Q: The target is an anti-sigma factor, with this sequence: MPHQPDTLELTPDANAVTAATQWLEGIAEREDWPPKVTFGLTLSLDEALTNIVSYAFKTPPSNGAAPSVTIACRRDGQRILLDVADNGVPYDPTVAELPDLAASLDDADIGGHGTRLMRHYLQDLAYARDGDWNRLTMIVQT

The starting binder is an antibody Fv: VH: QVQLVQSGAEVKKPGASVKVSCKAFGYTFTDHGIHWVRQAPGQGLEWVGWINPKDGETNYAQKFQGRVTMTRDTSISTAYMELSRLRSDDTAVYYCARYDLMKASLGIWGQGTMVTVSS VL: DIQMTQSPSSVSASVGDRVTIACRASESDGYIRNWYQQRPGKAPQLLIYAEEFLYSGVPSRFSGSGSGTDFTLTINSLQPEDFATYYCQQQGKKTATFGGGTKLEIK

A model of the two together, with the target as the first chain:
């Protein structure tokens, strides 16, 4: 039976990337993901969130809305889908490359690899703008 | 600081058992698997087994199946490896290492425990 | 069972040399390939994870690459502190398989 989607809502602050990757690690452990799947999704989530935290809210959201990020993880057959949505400025990471602001590869931080590495580990990477929200969908085949 | 601290050196006779401890510091013990790896003098690294501290699930290398038992005590953040029916070729340094899920690797190692088996 | 073949088993080299160490696994699906350095009398230390990523504090003269079941470690411009034993490894969820090791010695 498909598991109910796991969801997380965050404020895009200095702790957001760590909170999200710890949340994803919990799912990976529960679902017994192969290390390559876990590494690929964790790397991709870290990169996506680092970009959101660094760039999406340089202009505050319209109408005084609070900056927000929502993450959902679900399984669809042989695929795992990880959705990341933010209410920041329109930004399609699938066609753009942001400046790397000093990502670290130490035990606490994996960001700063750009979308090239995400595409290396993911089956697919899709972007949509839905109203005031960016939505990035990261897909891996198991 | 994240670290693993192991129990001290042991000298045992053939046929005895040894129990090595590995105490975790600076992180949530139940969030990371613990691997045990040994190294005989002058030899390479040999995987012994793994334990999930959250539920106690284990997986052992076939060579050690039936002689090794891995346990943990979550109240003191400590993993254990017990090897029974010791023989001289079990003489080795025994390491514990923490699995880092984000890097899919063994990033934190204990200092090692020398186990000497001699008659 | 994963079979890991690491070559060479030993290398003699001088400071400033370039050294390449190779590893081949019998299978690679679902696994991550890593490299460890072990200095005499010390525990192993993670050097490179997922074929190409340098662990924290590892100098840029180390690099890794891989394709399929083959992966390599390269040390450019060897330094005195690099004389150590190097192990490749294939990491599963509940397993860790090591290569036989390569001892790098000063010529």
């Amino acid at each position: 039976m498909p598991h109910q989607p796991d969801t997380l809502e965050l404020t895009p602050d200095a702790n957001a990337v760590t909170a999200a990757t710890q949340w994803l690690e919990g799912i990976a452990e529960r679902e017994d993901w192969p290390p390559k799947v876990t590494f690929g999704l964790t790397l991709s989530l870290d990169e996506a969130l680092t970009n959101i935290v660094s760039y999406a809210f340089k202009t505050p959201p319209s109408n005084g809305a609070a900056p927000s990020v929502t993450i959902a993880c679900r399984r669809d057959g042989q695929r795992i889908l990880l959705d990341v949505a933010d209410n920041g400025v329109p930004y399609d990471p699938t066609v753009a490359e942001l400046p790397d602001l000093a990502a670290s590869l130490d035990d606490a931080d994996i960001g700063g690899h750009g979308t090239r590495l995400m595409r290396h580990y993911l089956q697919d990477l899709a972007y949509a703008r839905d109203g005031d929200w960016n939505r990035l969908t990261m897909i891996v085949q198991t | 600081q994240v670290q693993l601290v192991q129990s001290g050196a042991e000298v045992k006779k053939p046929g005895a058992s040894v129990k090595v401890s590995c105490k975790a510091f600076g992180y949530t013990f139940t969030d990371h698997g613990i691997h045990w790896v040994r190294q005989a003098p002058g030899q390479g690294l040999e995987w012994v087994g793994w334990i999930n501290p959250k539920d106690g699930e284990t997986n052992y290398a076939q060579k050690f199946q039936g002689r090794v038992t891995m346990t943990r005590d979550t109240s003191i953040s400590t993993a254990y490896m017990e090897l029974s029916r010791l023989r001289s070729d079990d003489t080795a340094v025994y390491y514990c290492a923490r699995y880092d899920l984000m890097k899919a690797s063994l990033g934190i190692w204990g200092q090692g425990t020398m186990v000497t088996v001699s008659s | 069972d994963i079979q890991m073949t690491q070559s060479p088993s030993s290398v003699s080299a001088s400071v400033g040399d370039r050294v390449t160490i190779a590893c081949r696994a019998s299978e690679s699906d679902g696994y991550i390939r890593n490299w460890y350095q072990q200095r005499p009398g010390k525990a192993p230390q993670l050097l490179i994870y997922a074929e190409e990523f340098l662990y924290s504090g590892v100098p840029s003269r180390f690099s890794g690459s891989g394709s399929g079941t083959d992966f390599t470690l390269t040390i450019n411009s060897l330094q005195p502190e690099d004389f150590a034993t190097y192990y490749c490894q294939q990491q599963g969820k509940k397993t860790a398989t090591f290569g036989g090791g390569t001892k790098l010695e000063i010529k």

Where does it sit?

A: On a mostly helical site that includes the target's acidic Glu25, Glu29 and Asp32 and its nonpolar Pro35, Phe39 and Leu117. Every structure, gain, loss and neutral result here is computed, not measured. Binder residues are marked HC for the heavy chain or LC for the light, and numbered sequentially along each.

Q: What does lysine in place of LC Ile32 do?

A: The variant is predicted to bind far more weakly than the start. This CDR-L1 isoleucine rests against target Pro35, Lys36 and Phe39, and with lysine no reliable pose emerges. A positive charge probably suits neither the nonpolar patch nor the neighbouring target lysine.

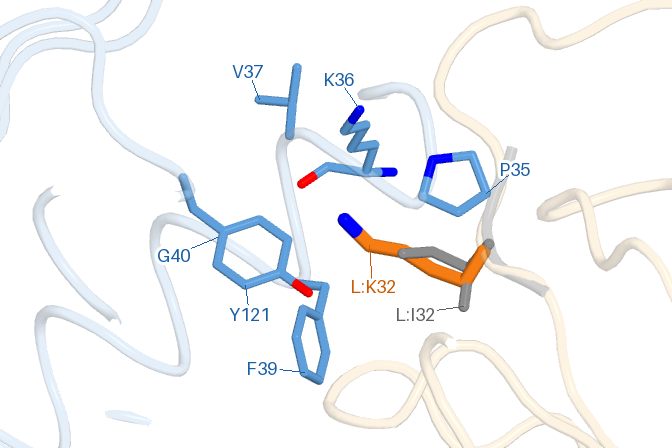
Lysine (orange) in place of LC Ile32 (gray), laid onto the earlier pose, with target residues including Pro35, Lys36 and Phe39 in blue. Throughout, dashed lines are the polar contacts of just the one model drawn; some don't hold up in repeat predictions, and the text doesn't count them.

Q: And aspartate in place of LC Gly92?

A: Predicted binding is much weaker. The CDR-L3 glycine only grazes target Pro35, and the variant cannot be placed with confidence. There may be little room for a side chain, especially a charged one.

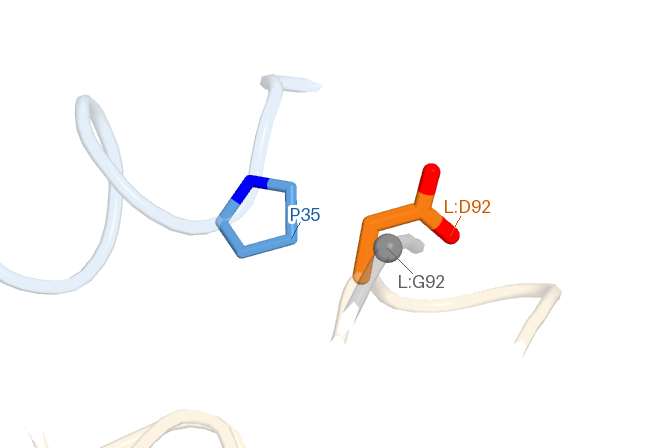
Aspartate in place of LC Gly92, laid onto the earlier pose, with target Pro35.

Q: What about tyrosine in place of HC Ala104?

A: It is expected to bind more weakly than the start. The alanine, in CDR-H3, lightly brushes target Pro35 and Phe39. The tyrosine variant has no dependable pose, so crowding by its ring is only an inference.

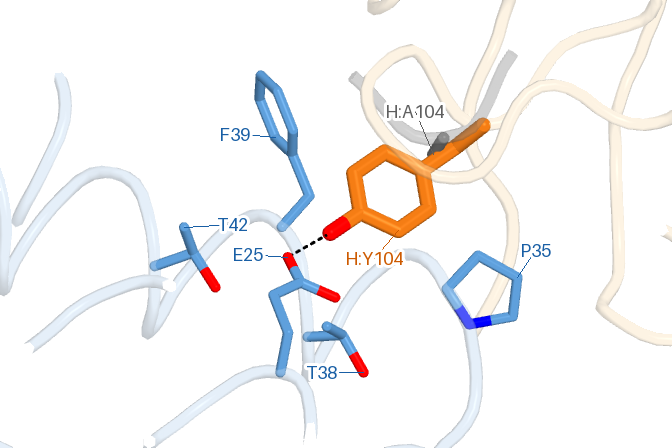
Tyrosine in place of HC Ala104, with target Pro35, Thr38 and Phe39.

Q: How does asparagine in place of LC Leu54 fare?

A: Predicted binding is essentially unchanged, and the edit is not kept. The CDR-L2 leucine just reaches target Leu105, while asparagine makes no lasting contact, which suggests that the lost touch matters little.

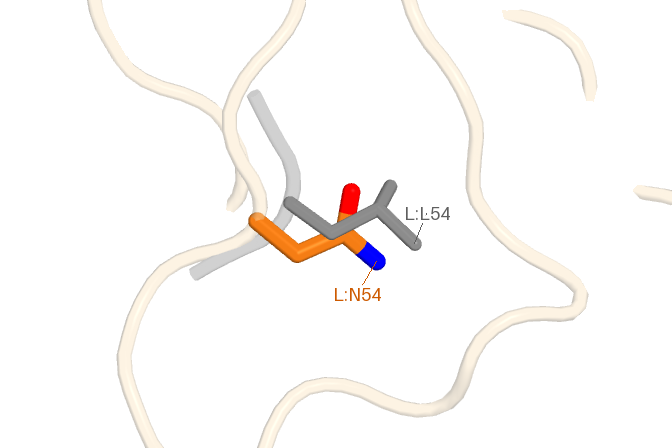
Asparagine in place of LC Leu54, with no target residue near enough to draw.

Q: And aspartate in place of LC Gly30?

A: It is predicted to bind about as tightly as the start, which remains the running best. The CDR-L1 glycine forms a hydrogen bond between its backbone and that of target Lys36, whereas aspartate leans on target Pro34. The gain and loss may roughly cancel.

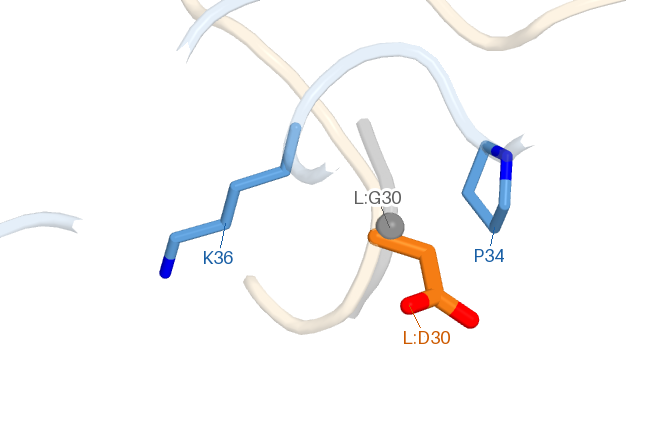
Aspartate in place of LC Gly30, with target Pro34 and Lys36.

Q: What happens with valine in place of HC Tyr99, together with glycine in place of LC Glu52?

A: Together they give a design predicted to bind more weakly. The CDR-H3 tyrosine skims target Pro35, and the CDR-L2 glutamate skims target Leu117. The variant lacks a reliable pose. Such faint contacts do not explain the loss, and neither edit can be singled out.

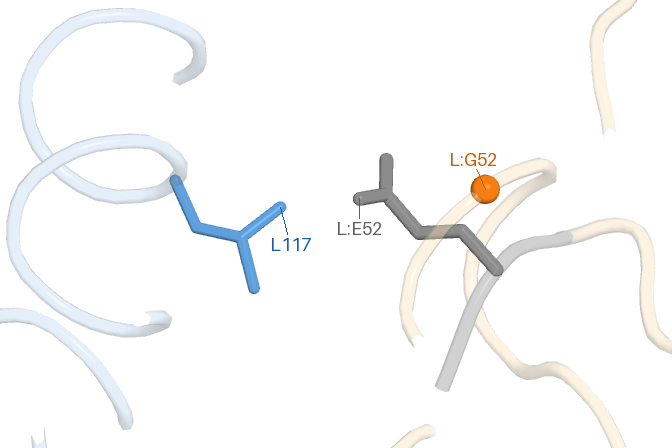
Glycine in place of LC Glu52, with target Leu117.

Q: What about asparagine in place of LC Lys93?

A: This variant is predicted to bind more tightly and becomes the running best. The CDR-L3 lysine forms salt bridges with target Glu29 and Asp32 and lies against target Asp32 and Pro35. Asparagine instead hydrogen-bonds to that aspartate. A short, neutral side chain may cost less to immobilize and strip of water than a long, charged one.

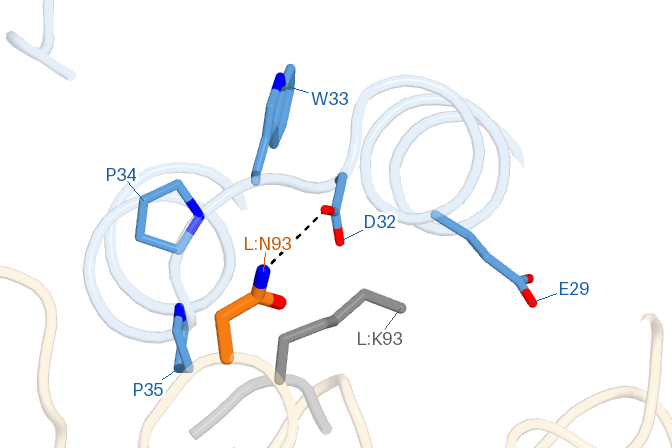
Asparagine in place of LC Lys93, with target Glu29, Asp32 and Pro35.

Q: On that design, how about valine in place of HC Met102 and valine in place of LC Asn93?

A: The prediction is far weaker binding. The CDR-H3 methionine lies against target Thr21 and Thr42, and the asparagine bonds to target Asp32. With both replaced, no trustworthy pose appears. Valine's side chain cannot make that hydrogen bond, but this trial does not separate the edits.

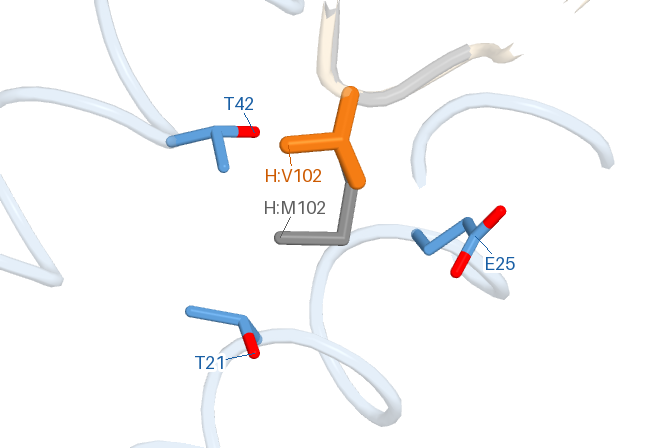
Valine in place of HC Met102, laid onto the earlier pose, with target Thr21, Glu25 and Thr42.

Q: And lysine in place of HC Tyr99?

A: It is predicted to bind more weakly than the running best. Tyrosine's light touch on target Pro35 gives way to a salt bridge with target Glu25, and the pose shifts. HC Asn52 gains a hydrogen bond to target Glu29, HC Lys103 a salt bridge with target Asp106, and LC Tyr31 contact with target Pro35. However, HC Leu101 leaves target Thr38, and LC Phe53 leaves target Phe39. The lost packing may outweigh these gains.

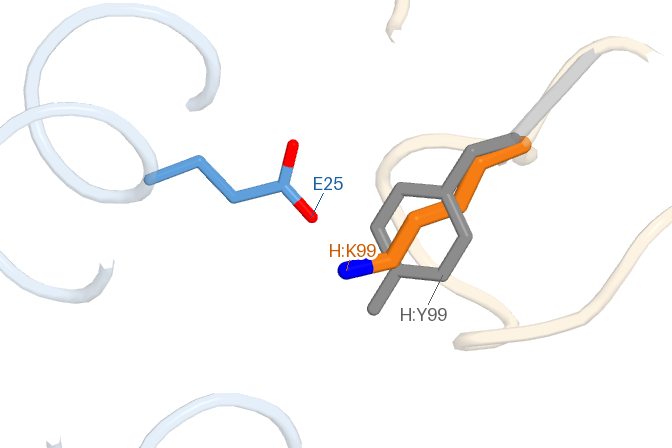
Lysine in place of HC Tyr99, with target Glu25 and the old binder laid onto the new pose.

Q: What does tryptophan in place of HC Tyr99 do?

A: Predicted binding weakens sharply. Tryptophan grazes target Glu25 rather than Pro35, and the pose moves again. HC Leu101 trades target Thr38 for Thr42, HC Met102 trades target Thr21 for Leu43, and HC Glu57 approaches the like charge of target Glu29. LC Phe53 again loses target Phe39. Tyrosine may therefore help position the binder despite making little direct contact.

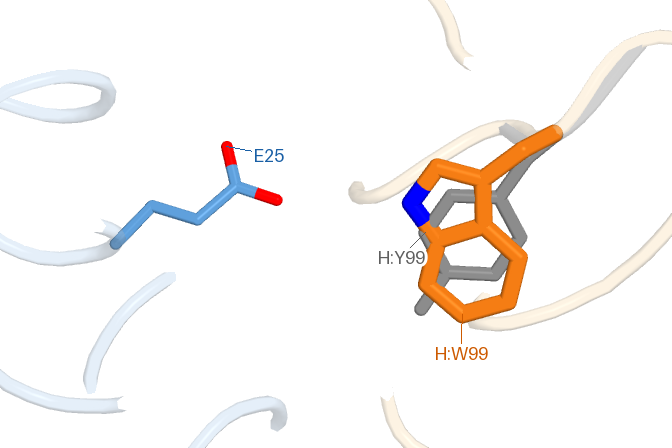
Tryptophan in place of HC Tyr99, with target Glu25 and the old binder laid onto the new pose.

Q: How about alanine in place of HC Met102?

A: With alanine, the design is predicted to bind more tightly, so the edit is carried forward. Methionine presses on target Thr21 and Thr42, while alanine only brushes target Glu25, Phe39 and Thr42. The contacts alone do not explain the gain, though a very small side chain may let the loop settle more easily.

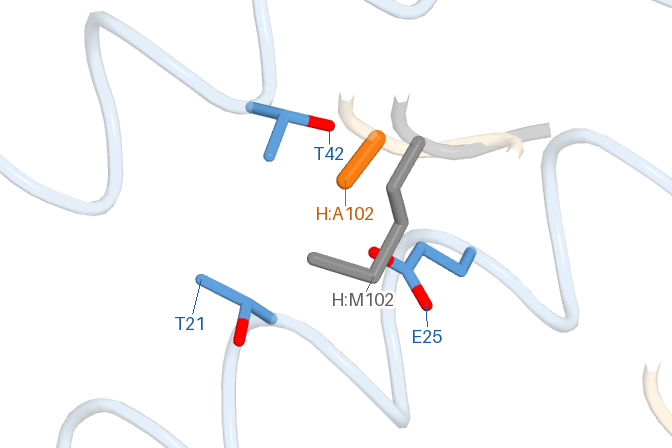
Alanine in place of HC Met102, with target Thr21, Glu25 and Thr42.

Q: And phenylalanine in place of LC Asn93?

A: That is expected to bind far more weakly than the running best. Asparagine hydrogen-bonds to target Asp32, whereas the variant cannot be reliably placed. A bulky nonpolar ring probably fits poorly beside this acidic stretch, where lysine and asparagine both find partners.

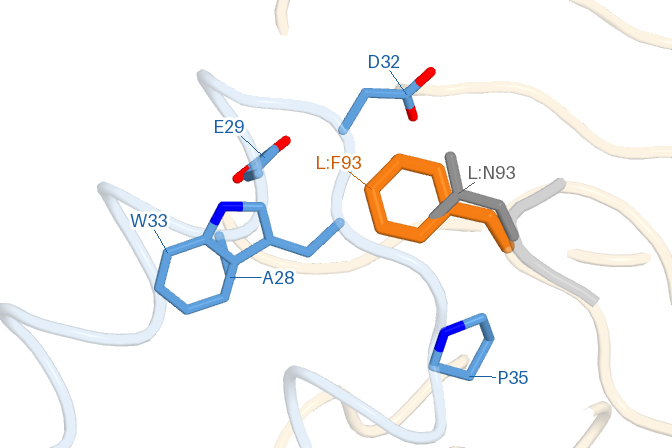
Phenylalanine in place of LC Asn93, laid onto the earlier pose, with target Glu29, Asp32 and Pro35.

Q: What of glutamine in place of HC Lys54, with glutamate in place of HC Lys103?

A: The variant is predicted to bind more weakly, so neither edit stays. In the running best, HC Lys54 of CDR-H2 forms a salt bridge with target Glu29, and HC Lys103 of CDR-H3 skims target Phe39. The variant takes a different pose, in which glutamine just reaches target Gln22 and glutamate has no consistent partner. Making the binder more negative near an acidic surface may hurt, but each edit's share is unknown.

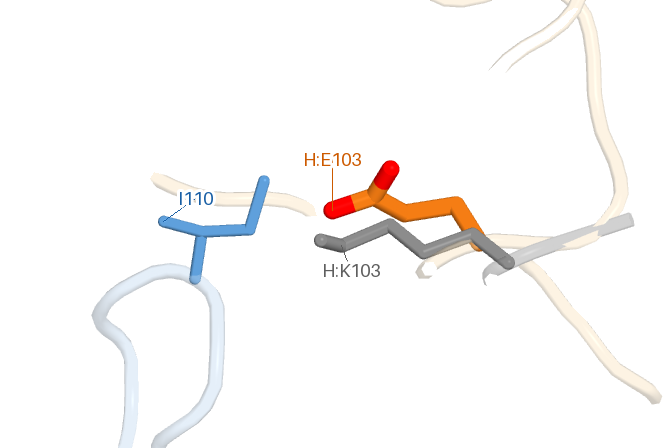
Glutamate in place of HC Lys103, with target Ile110 and the old binder laid onto the new pose.

Q: And valine in place of HC Leu101, with tyrosine in place of HC Ser105?

A: Tighter binding is predicted, and both CDR-H3 edits are kept. Leucine lies against target Glu25 and Thr38, and valine against target Glu25 and Glu29. Neither serine nor tyrosine keeps contact with the target. HC Ala102 now sits firmly on target Glu25 and Thr42, although HC Asp100 nears the like charge of target Glu25 and LC Asn93 loses its hydrogen bond. Closer seating of the loop may outweigh those costs, but neither edit can take the credit alone.

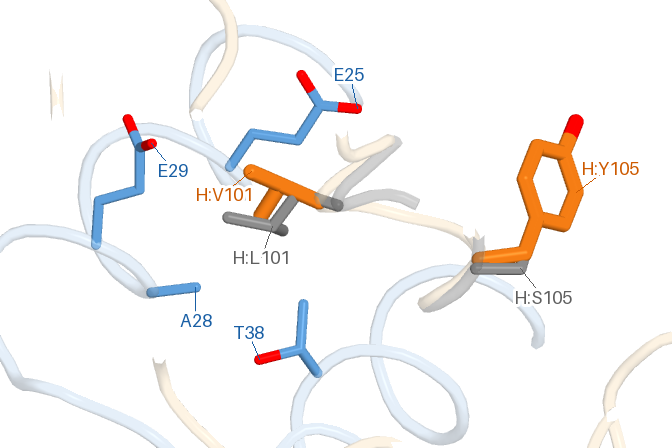
Valine in place of HC Leu101 and tyrosine in place of HC Ser105, with target Glu25, Ala28, Glu29 and Thr38.

Q: Which design is best overall?

A: The one carrying LC Asn93, HC Val101, HC Ala102 and HC Tyr105. It is predicted to bind far more tightly than the start, and its interface is modelled with confidence.

Its sequence is: VH: QVQLVQSGAEVKKPGASVKVSCKAFGYTFTDHGIHWVRQAPGQGLEWVGWINPKDGETNYAQKFQGRVTMTRDTSISTAYMELSRLRSDDTAVYYCARYDVAKAYLGIWGQGTMVTVSS VL: DIQMTQSPSSVSASVGDRVTIACRASESDGYIRNWYQQRPGKAPQLLIYAEEFLYSGVPSRFSGSGSGTDFTLTINSLQPEDFATYYCQQQGNKTATFGGGTKLEIK

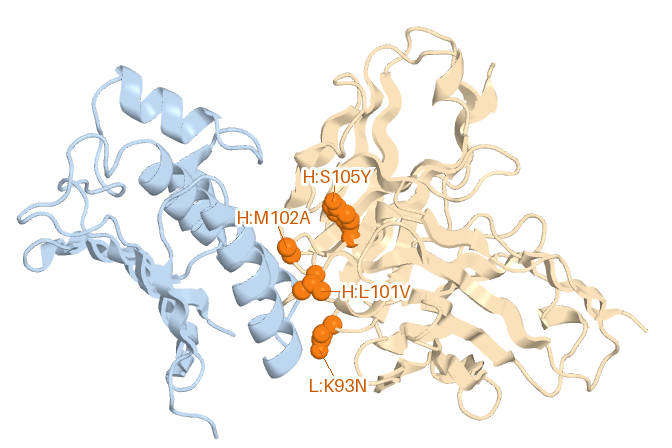
The whole final complex, with the target pale blue, the binder pale orange and side chains that differ from the start as orange spheres.

Q: So what does this target want from a binder?

A: The predictions favor nonpolar and aromatic cover for target Phe39, supplied by LC Ile32, LC Tyr49, LC Ala50 and LC Phe53. Against target Glu25, Glu29 and Thr42, they favor compact side chains: HC Ala102, and HC Val101 as tried alongside HC Tyr105. Near target Asp32, the favored design keeps the salt bridge from LC Lys94 and has a small polar residue, LC Asn93, even though its hydrogen bond does not persist.

They also favor leaving HC Tyr99 alone. They disfavor a positive charge in place of LC Ile32, an acid in place of LC Gly92, large rings in place of HC Ala104 or LC Asn93, and the joint loss of positive charge at HC Lys54 and HC Lys103. Extra salt bridges do not by themselves mean tighter predicted binding, particularly when the pose shifts and packing is lost.